Side-chain changes in an antibody Fv designed against a STAS/SEC14 domain-containing protein

The target is a STAS/SEC14 domain-containing protein from Alphaproteobacteria.

Target sequence: MPLSCSTFPASRLCIVSGENTVTRSDIDAYLTGTIASGAKGYAKLVDITGCTLALDADDLEAVADRLMQYGRGERAGPVAMVVGSALNLDRAVLLKQRSGDRPFRIFTSVGAARSWLASYQESYNPAAFATGLSTRWRSLRTG

Starting Fv, numbered sequentially along each chain: VH: EVQLQQSGPELVKPGASVKVSCKASGYTFTNYLMYWVKQNHGESLEWIAYIHPYLDLTFYNQKFQGKATVTLDKSSSTAFMHLNSLTSEDSAVYYCARVSVFDFFWGQGTLVTVSA VL: QAVVTQESALTTSPGETVTLTCRSSTGAITKYTELNWVQEKPDHLFSGLIGVFFNRLPGVPARFSGSLTGDKAVLTITGAQTEDEAIYFCALYLGRDAVFGGGTKLTVL

Co-folded model of the target and the binder:
């Protein structure tokens, strides 16, 4: 089960977890899936502390190009990526530098990543996220 | 061309501190990991810490927690390692190394000698 | 605590093929294990040889190659030369740790 995605429409959040080995095709399938489910604009908490990104030089280039393409058209949501290894940190920074304009930050703890996403979403959509994560917030905004 | 230029050798007394510098050139400093490595008398190698300048956070080998402090100056593309409370067991050659999934470059080493 | 094991010393002659091995206490080394090989020549001169994709790094002579045999990583020098006399380390990248082998001192006589 290399790369799993749990979608939370009320919070406009995807929680993405990597296990064992994550390949280029796993990443492509994940990105395609967020488009198909209407979650492209959701915030992404991507936890890769439990996996190795099995990406060689060609794979890194292809994934970077795919991320750039994903960022075009409909606005993609912010990414908070949590890394647990030195070489996944190296990969994550290489991908970020080549993946376009979407808000993308790299963290070493889930707590910091979650706090940044909540703060970013509040700043970007303050009425929607006054308490962080709430469909109640959406139903209360003057409708 | 990638180069890592370290500061010169240090001869110090027990209880003193030293600061080793590592000046990087030939690449974008903020894009790559920097490791610090100790080479012991028996030629064995141990990692001390690593930092990615993008995050400006250092990750330490537990063995060197409290002994070493790693910092950066991004404007000069320079990494620093401070060793405190030196003992004879800290006598070693210390390296900075740029580590990536693509390639590896090492500094020339800095000899630290702790002698009464 | 992970331990990386290498031969302590090997002797070869010019023109011979020599193999150096690297084993991990944490399990078999596979194509997904993040490992590199570095060479130390006299006066603490370190150079990367084989990267984490088991690839020869730029500028490294073609006689050096990295591979897997069974559960070990292997560095092969095909047609050793006198300038290959050096210490060879493998390093594993395990989560937040980097673990070095003890190094193999290669003598070329």
């Amino acid at each position: 089960m290399p790369l799993s995605c749990s979608t939370f429409p009320a919070s406009r959040l995807c929680i993405v977890s990597g296990e064992n080995t994550v390949t280029r095709s796993d990443i492509d399938a994940y990105l395609t899936g967020t488009i198909a489910s209407g979650a492209k604009g959701y915030a992404k908490l991507v936890d890769i502390t439990g996996c190795t990104l099995a990406l060689d030089a060609d794979d890194l280039e292809a994934v970077a190009d795919r991320l750039m393409q994903y960022g075009r058209g409909e606005r993609a949501g912010p990414v908070a990526m949590v890394v647990g290894s030195a070489l996944n940190l190296d990969r994550a920074v290489l991908l970020k530098q080549r993946s376009g304009d979407r808000p993308f930050r790299i963290f070493t703890s889930v707590g910091a990543a979650r706090s940044w996403l909540a703060s970013y979403q509040e700043s970007y959509n303050p009425a929607a996220f006054a308490t962080g994560l709430s469909t109640r917030w959406r139903s209360l905004r003057t409708g | 061309e990638v180069q890592l230029q370290q500061s010169g050798p240090e001869l110090v007394k027990p209880g003193a501190s030293v600061k080793v510098s590592c000046k990087a050139s030939g690449y974008t400093f903020t894009n790559y990991l920097m490791y610090w490595v100790k080479q012991n008398h028996g030629e064995s190698l141990e990692w001390i810490a690593y930092i990615h300048p993008y995050l400006d956070l250092t990750f330490y080998n537990q063995k060197f927690q409290g002994k070493a402090t790693v910092t950066l100056d991004k404007s000069s593309s320079t990494a620093f390692m401070h060793l405190n409370s030196l003992t004879s067991e800290d006598s070693a050659v210390y390296y900075c190394a740029r580590v990536s999934v693509f390639d590896f470059f090492w500094g020339q080493g800095t000899l630290v000698t702790v002698s009464a | 605590q992970a331990v990386v094991t290498q031969e302590s010393a090997l002797t070869t002659s010019p023109g011979e093929t020599v193999t150096l091995t690297c084993r991990s206490s944490t399990g078999a080394i596979t194509k997904y294990t993040e490992l590199n090989w570095v060479q130390e020549k006299p006066d603490h001169l370190f150079s990367g040889l084989i990267g984490v994709f088991f690839n020869r790094l730029p500028g490294v002579p073609a006689r050096f190659s990295g591979s897997l045999t069974g559960d070990k990583a292997v560095l092969t020098i095909t047609g050793a030369q006198t300038e290959d006399e050096a210490i060879y380390f493998c390093a594993l990248y395990l989560g937040r740790d980097a673990v070095f082998g003890g190094g193999t001192k290669l003598t070329v006589l």

All structures and binding outcomes described here come from computation, and none has been measured.

Round 1 makes the change heavy-chain Y54R in the starting design, the initial baseline. The tyrosine rests against target V93 and K96 and hydrogen-bonds to K96. Given this change, predicted binding drops sharply. The complex can no longer be modelled with confidence, so the arginine's contacts are unknown. A positive charge beside target K96 is plausibly a poor substitute for a neutral ring.

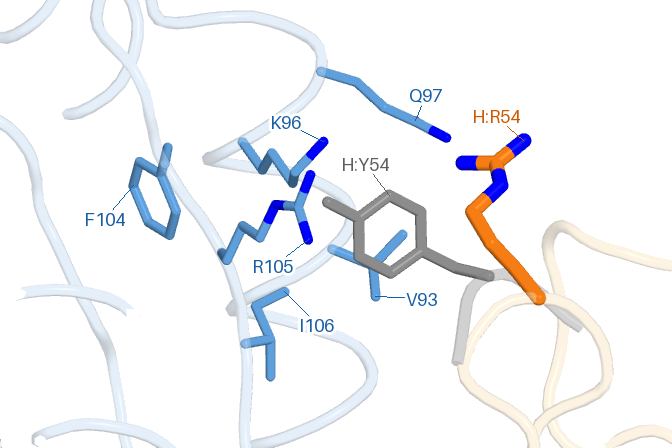
Heavy-chain Y54R near target V93, K96 and Q97, with the old side chain in gray, the new one in orange and target residues in blue. Throughout, dashed lines are the polar contacts of just the one model drawn; the description keeps to bonds found in a majority of the models.

Round 2 tests light-chain E34D in CDR-L1, where the glutamate touches target T52 and L87 and forms a salt bridge with R91. With this change, recognition of the target is expected to improve, and the design becomes the baseline. The aspartate keeps the salt bridge and the L87 contact but no longer reaches T52, while heavy-chain V101 leaves target L87. An acid shorter by one methylene may pair with R91 with less crowding.

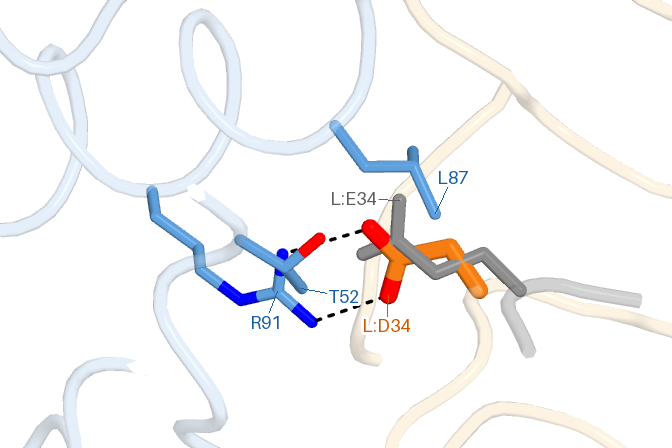
Light-chain E34D with target T52, L87 and R91.

Round 3 combines heavy-chain Y35W and S100R with light-chain G95L. In the baseline, Y35 lies against target A86, S100 hydrogen-bonds to target D90, and G95 shares a backbone hydrogen bond with target A86. Following these changes, modelled binding is greatly reduced. The tryptophan still meets A86, but the arginine only grazes target L87, D90 and L94, and the leucine lies against target G50 and C51. Losing the hydrogen bonds probably matters, although no single change can be blamed.

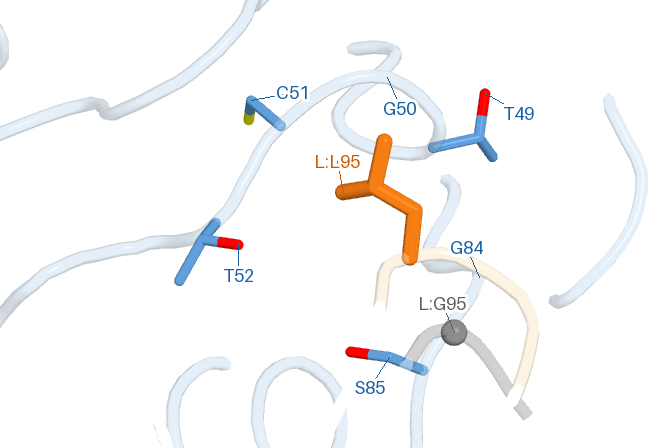
Light-chain G95L with target G50, C51, G84 and S85.

Round 4 introduces heavy-chain N31Y and Y54W and light-chain R96T. N31 only skims the target helix from D90 to Q97, Y54 now covers target V93, K96 and Q97, and R96 hydrogen-bonds to the backbone of target T108. Predicted binding falls with this combination. The new tyrosine reaches Q97 and the tryptophan keeps the contacts of Y54, but the threonine gives up T108 and merely brushes target G84 and S85. The added aromatic surface may not repay the lost bond, though the effects are not separated.

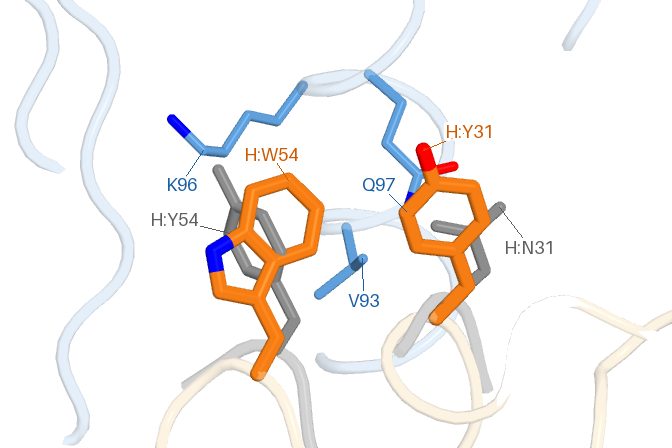
Heavy-chain Y54W and N31Y with target V93, K96 and Q97.

Round 5 makes heavy-chain V101Q in CDR-H3. The valine leans on target R91 and has a backbone hydrogen bond to target D90. Should this change be made, recognition is predicted to deteriorate. The glutamine keeps the backbone bond and adds hydrogen bonds to target R91 and the backbone of target L55, while heavy-chain S100 loses its bond to D90. The new bonds may not cover that loss and the cost of stripping water from an amide.

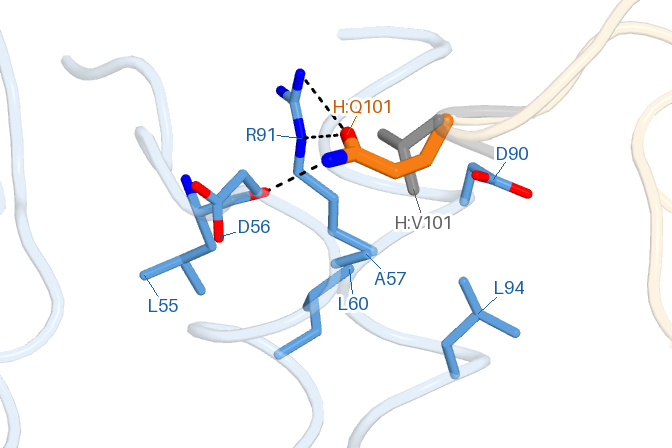
Heavy-chain V101Q with target L55, D90 and R91.

Round 6 tests light-chain Y32D, replacing a CDR-L1 ring that lies across target T21 and A54. After this change, computed binding is reduced. The aspartate retains T21 but not A54, and heavy-chain V101 regains target L87. A short, charged side chain probably covers these uncharged loop residues less well than a ring does.

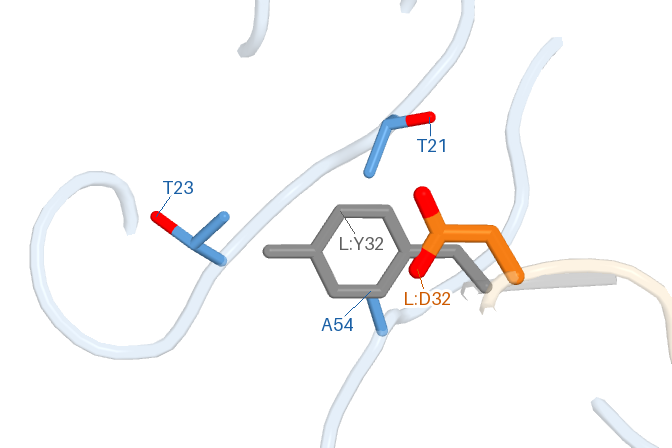
Light-chain Y32D with target T21, T23 and A54.

Round 7 makes heavy-chain L33Y in CDR-H1, where the leucine sits against target A86 and L89. Given the tyrosine, predicted binding drops steeply. No reliable arrangement of the complex emerges, so new contacts cannot explain the result. One possibility is that a long, rigid ring does not fit so close to the target helix.

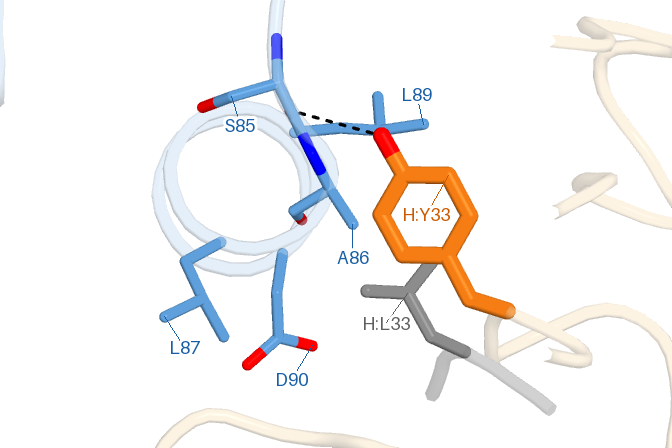
Heavy-chain L33Y with target A86, L89 and D90.

Round 8 combines heavy-chain Y54S and S100Y with light-chain F53K. Y54 covers target V93, K96 and Q97, S100 bonds to target D90, and F53, in CDR-L2, lies along target A54, L55 and D56. With these changes, recognition is expected to deteriorate markedly. The lysine forms salt bridges with target D56 and D59, but the serine scarcely reaches V93 and the tyrosine trades the D90 bond for contact with target L94. Heavy-chain V101 also leaves target R91, and heavy-chain F102 shifts from target A57 and L94 toward L87. The disturbance along the helix appears to outweigh the new charge pairing.

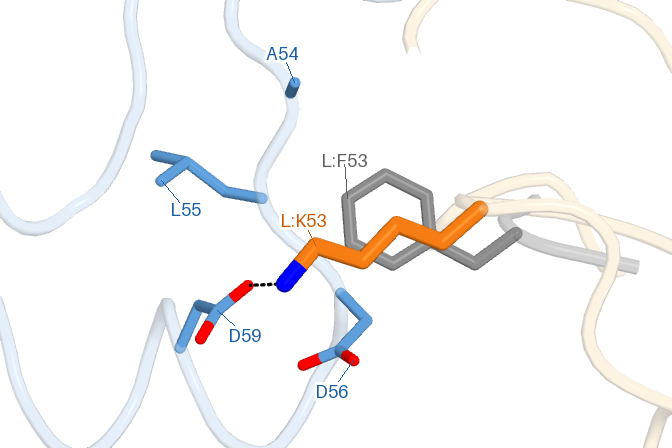
Light-chain F53K with target A54, L55, D56 and D59.

Round 9 introduces heavy-chain Y35F and F102V and light-chain Y32F. Y35 touches target A86, F102 spans target A57, L60 and L94, and Y32 meets target T21 and A54. Following these changes, modelled binding is essentially unaltered, and the baseline stays. Both new phenylalanines keep the contacts of the tyrosines, whereas the valine only grazes L94. The hydroxyls and the F102 ring may therefore be dispensable, although opposing effects could be cancelling.

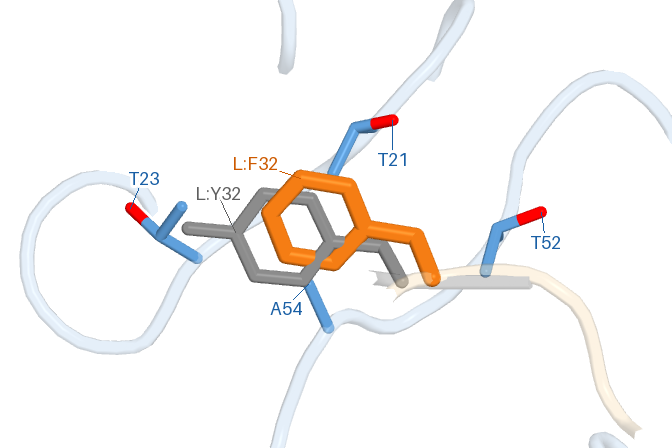
Light-chain Y32F with target T21, T23, T52 and A54.

Round 10 makes light-chain G95P in CDR-L3, at the glycine whose backbone bonds to that of target A86. Predicted binding, given the proline, drops. The proline makes only glancing contact with target T49, G84 and S85, and the A86 bond is gone, although light-chain R96 gains a backbone bond to target G84. Proline lacks an amide hydrogen and restricts the backbone, either of which could prevent the original pairing.

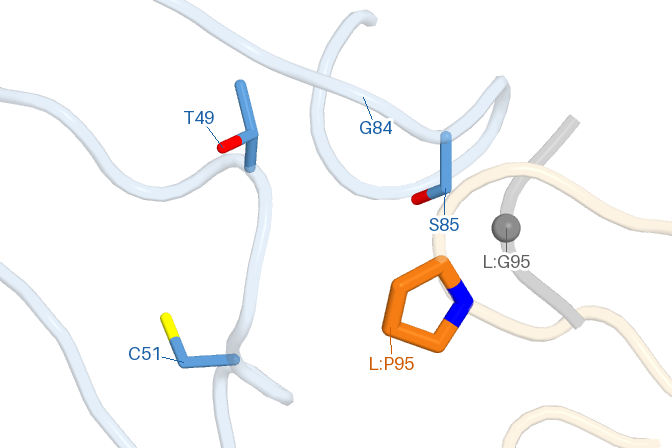
Light-chain G95P with target T49, C51, G84 and S85.

Round 11 tests light-chain G95D, replacing the same partner of target A86. Should this change be made, recognition is predicted to worsen. The aspartate rests on target G84 without the A86 bond, and heavy-chain S100 loses its bond to target D90. Since leucine, proline and aspartate all forfeit the backbone pairing, it probably depends on glycine's small size or flexibility.

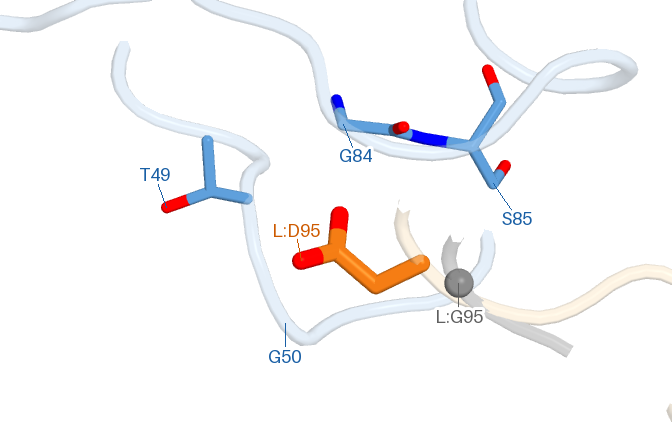
Light-chain G95D with target T49, G50, G84 and S85.

Round 12 combines light-chain Y32I, F53S and G95S. Y32 touches target T21 and A54, F53 runs along target A54 to D56, and G95 bonds to target A86. Following these changes, computed binding is much reduced. The isoleucine keeps only A54, S53 keeps only D56, and S95 loses the backbone bond. The bond from heavy-chain S100 to target D90 also disappears. The result fits a need for glycine at light-chain position 95, but thinner packing may contribute too.

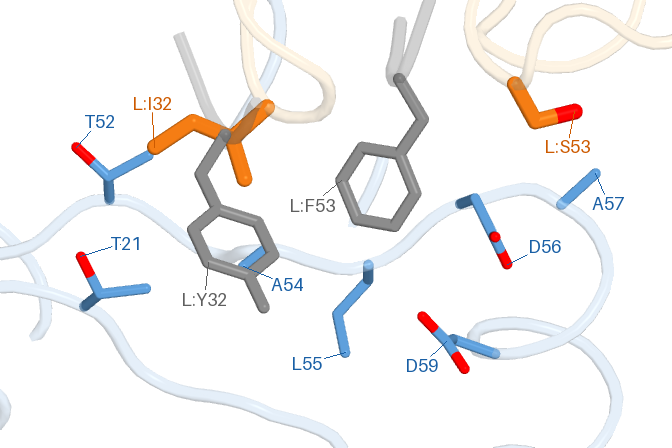
Light-chain Y32I and F53S with target T21, A54, L55 and D56.

Round 13 makes heavy-chain L33W, at the leucine that meets target A86 and L89. Given this change, predicted binding falls far below the baseline. The tryptophan keeps L89 but not A86, heavy-chain H52 loses target L89, and heavy-chain S100 loses its bond to target D90. Together with round 7, this suggests a space that fits leucine, where a large ring displaces its neighbours.

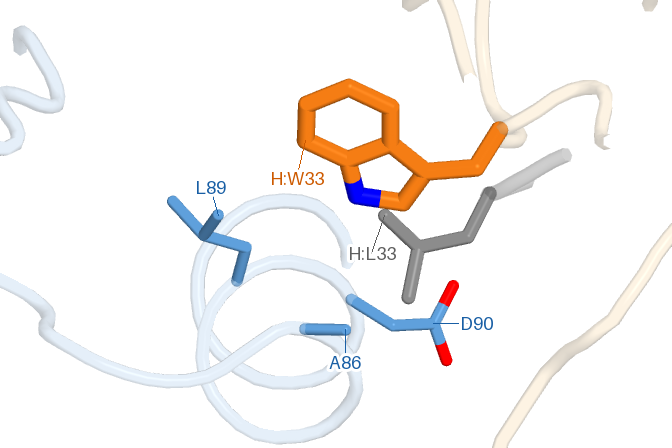
Heavy-chain L33W with target A86, L89 and D90.

Round 14 introduces heavy-chain Y54L and F102K and light-chain F53G. Y54 covers target V93, K96 and Q97, F102 spans target A57, L60 and L94, and F53 lies along target A54 to D56. With these changes, recognition is expected to improve, and all three join light-chain E34D in the baseline. The leucine holds V93 and K96, the lysine holds L94, and the glycine hardly reaches D56. Elsewhere, heavy-chain Y32 gains target L94, heavy-chain L57 gains target T108, and light-chain Y32 gains target T23. Removing bulky rings may let the surrounding loops settle closer, but the gain cannot be assigned to any one change.

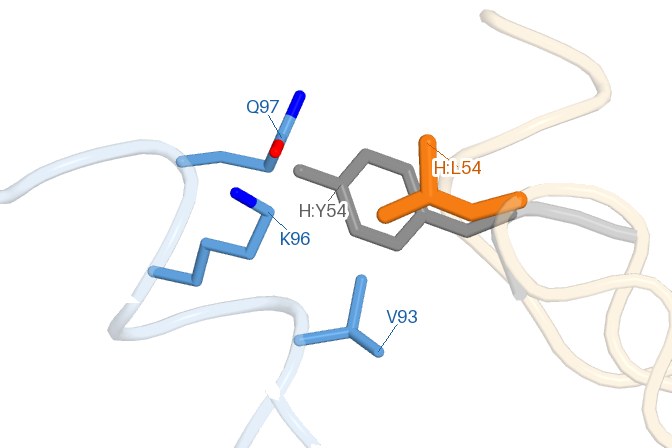
Heavy-chain Y54L with target V93, K96 and Q97.

Round 15 applies light-chain D34E to this baseline, restoring the starting residue. The aspartate touches target L87 and forms a salt bridge with target R91. Following the reversal, modelled binding is greatly reduced. The glutamate keeps both interactions and regains target T52, but heavy-chain Y32 loses target L94 and heavy-chain L54 loses target V93 and K96. The preference agrees with round 2, and the longer acid may shift the Fv enough to loosen heavy-chain packing on the helix.

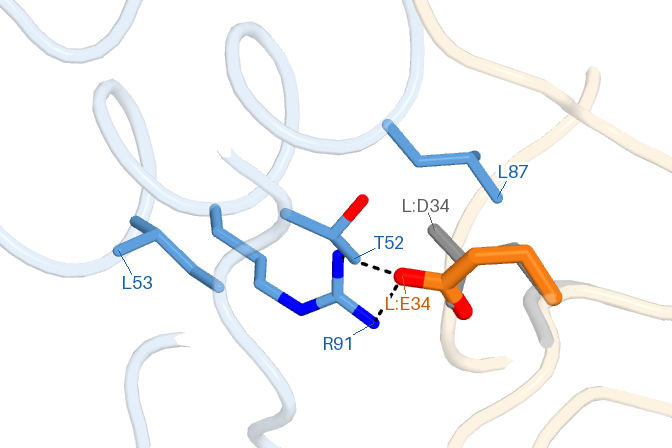
Light-chain D34E with target T52, L53, L87 and R91.

Round 16 combines heavy-chain N31T and F59L with light-chain Y93Q. In this baseline N31 hydrogen-bonds to target Q97, F59 rests on target T108, and Y93 lies against target L87. Given these changes, predicted binding drops sharply. The modelled complex is too uncertain to show new contacts or identify a cause. Weaker packing on L87 or T108 and loss of the Q97 bond are all candidates.

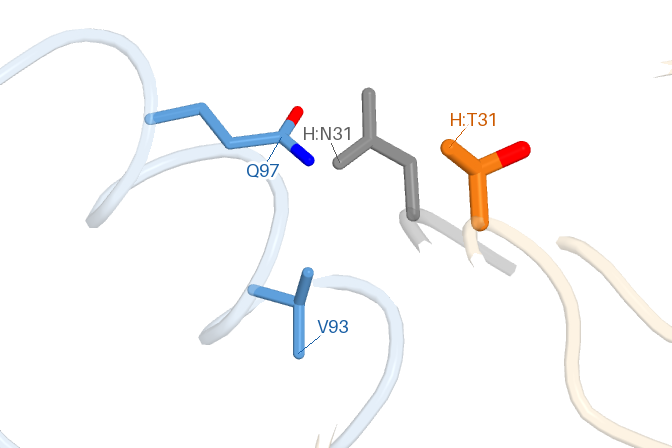
Heavy-chain N31T with target V93 and Q97.

The best design overall is that of round 14, carrying heavy-chain Y54L and F102K and light-chain E34D and F53G. It is predicted to bind far better than the starting design, and its interface is modelled with confidence.

Final Fv: VH: EVQLQQSGPELVKPGASVKVSCKASGYTFTNYLMYWVKQNHGESLEWIAYIHPLLDLTFYNQKFQGKATVTLDKSSSTAFMHLNSLTSEDSAVYYCARVSVKDFFWGQGTLVTVSA VL: QAVVTQESALTTSPGETVTLTCRSSTGAITKYTDLNWVQEKPDHLFSGLIGVGFNRLPGVPARFSGSLTGDKAVLTITGAQTEDEAIYFCALYLGRDAVFGGGTKLTVL

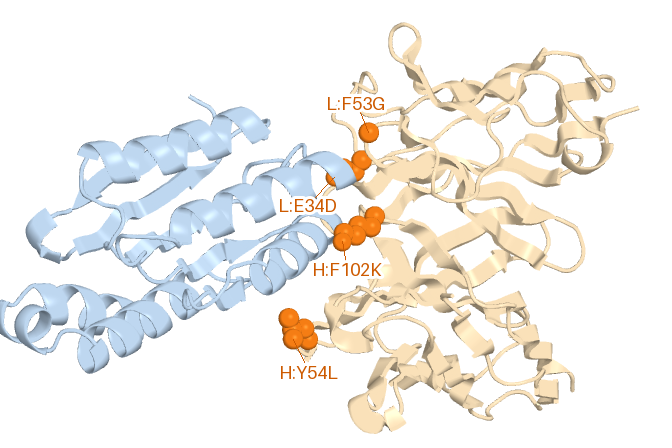
The whole final complex, with the target in pale blue, the Fv in pale orange and side chains that differ from the start as orange spheres.

The predictions favor a binder that fits closely along the target helix from A86 to Q97. Its polar anchors are a short acid at light-chain position 34 for target R91, glycine at light-chain position 95 for the backbone of target A86, and heavy-chain S100 and the V101 backbone for target D90. Around these, the favored design places heavy-chain L33 on target A86 and L89, an uncharged, hydrophobic side chain at heavy-chain position 54 on target V93 and K96, and a ring at light-chain position 32 on target T21 and A54. Heavy-chain N31 and F59 and light-chain Y93 appear worth keeping, though they are tested only together. The rings at heavy-chain position 102 and light-chain position 53 can go, at least jointly with heavy-chain Y54L.

The predictions disfavor large rings at heavy-chain position 33, arginine at heavy-chain position 54, glutamine at heavy-chain position 101, aspartate at light-chain position 32, glutamate at light-chain position 34 and every tested replacement of light-chain G95. Added hydrogen bonds or salt bridges bring no predicted benefit in designs that also lose an existing anchor on the helix.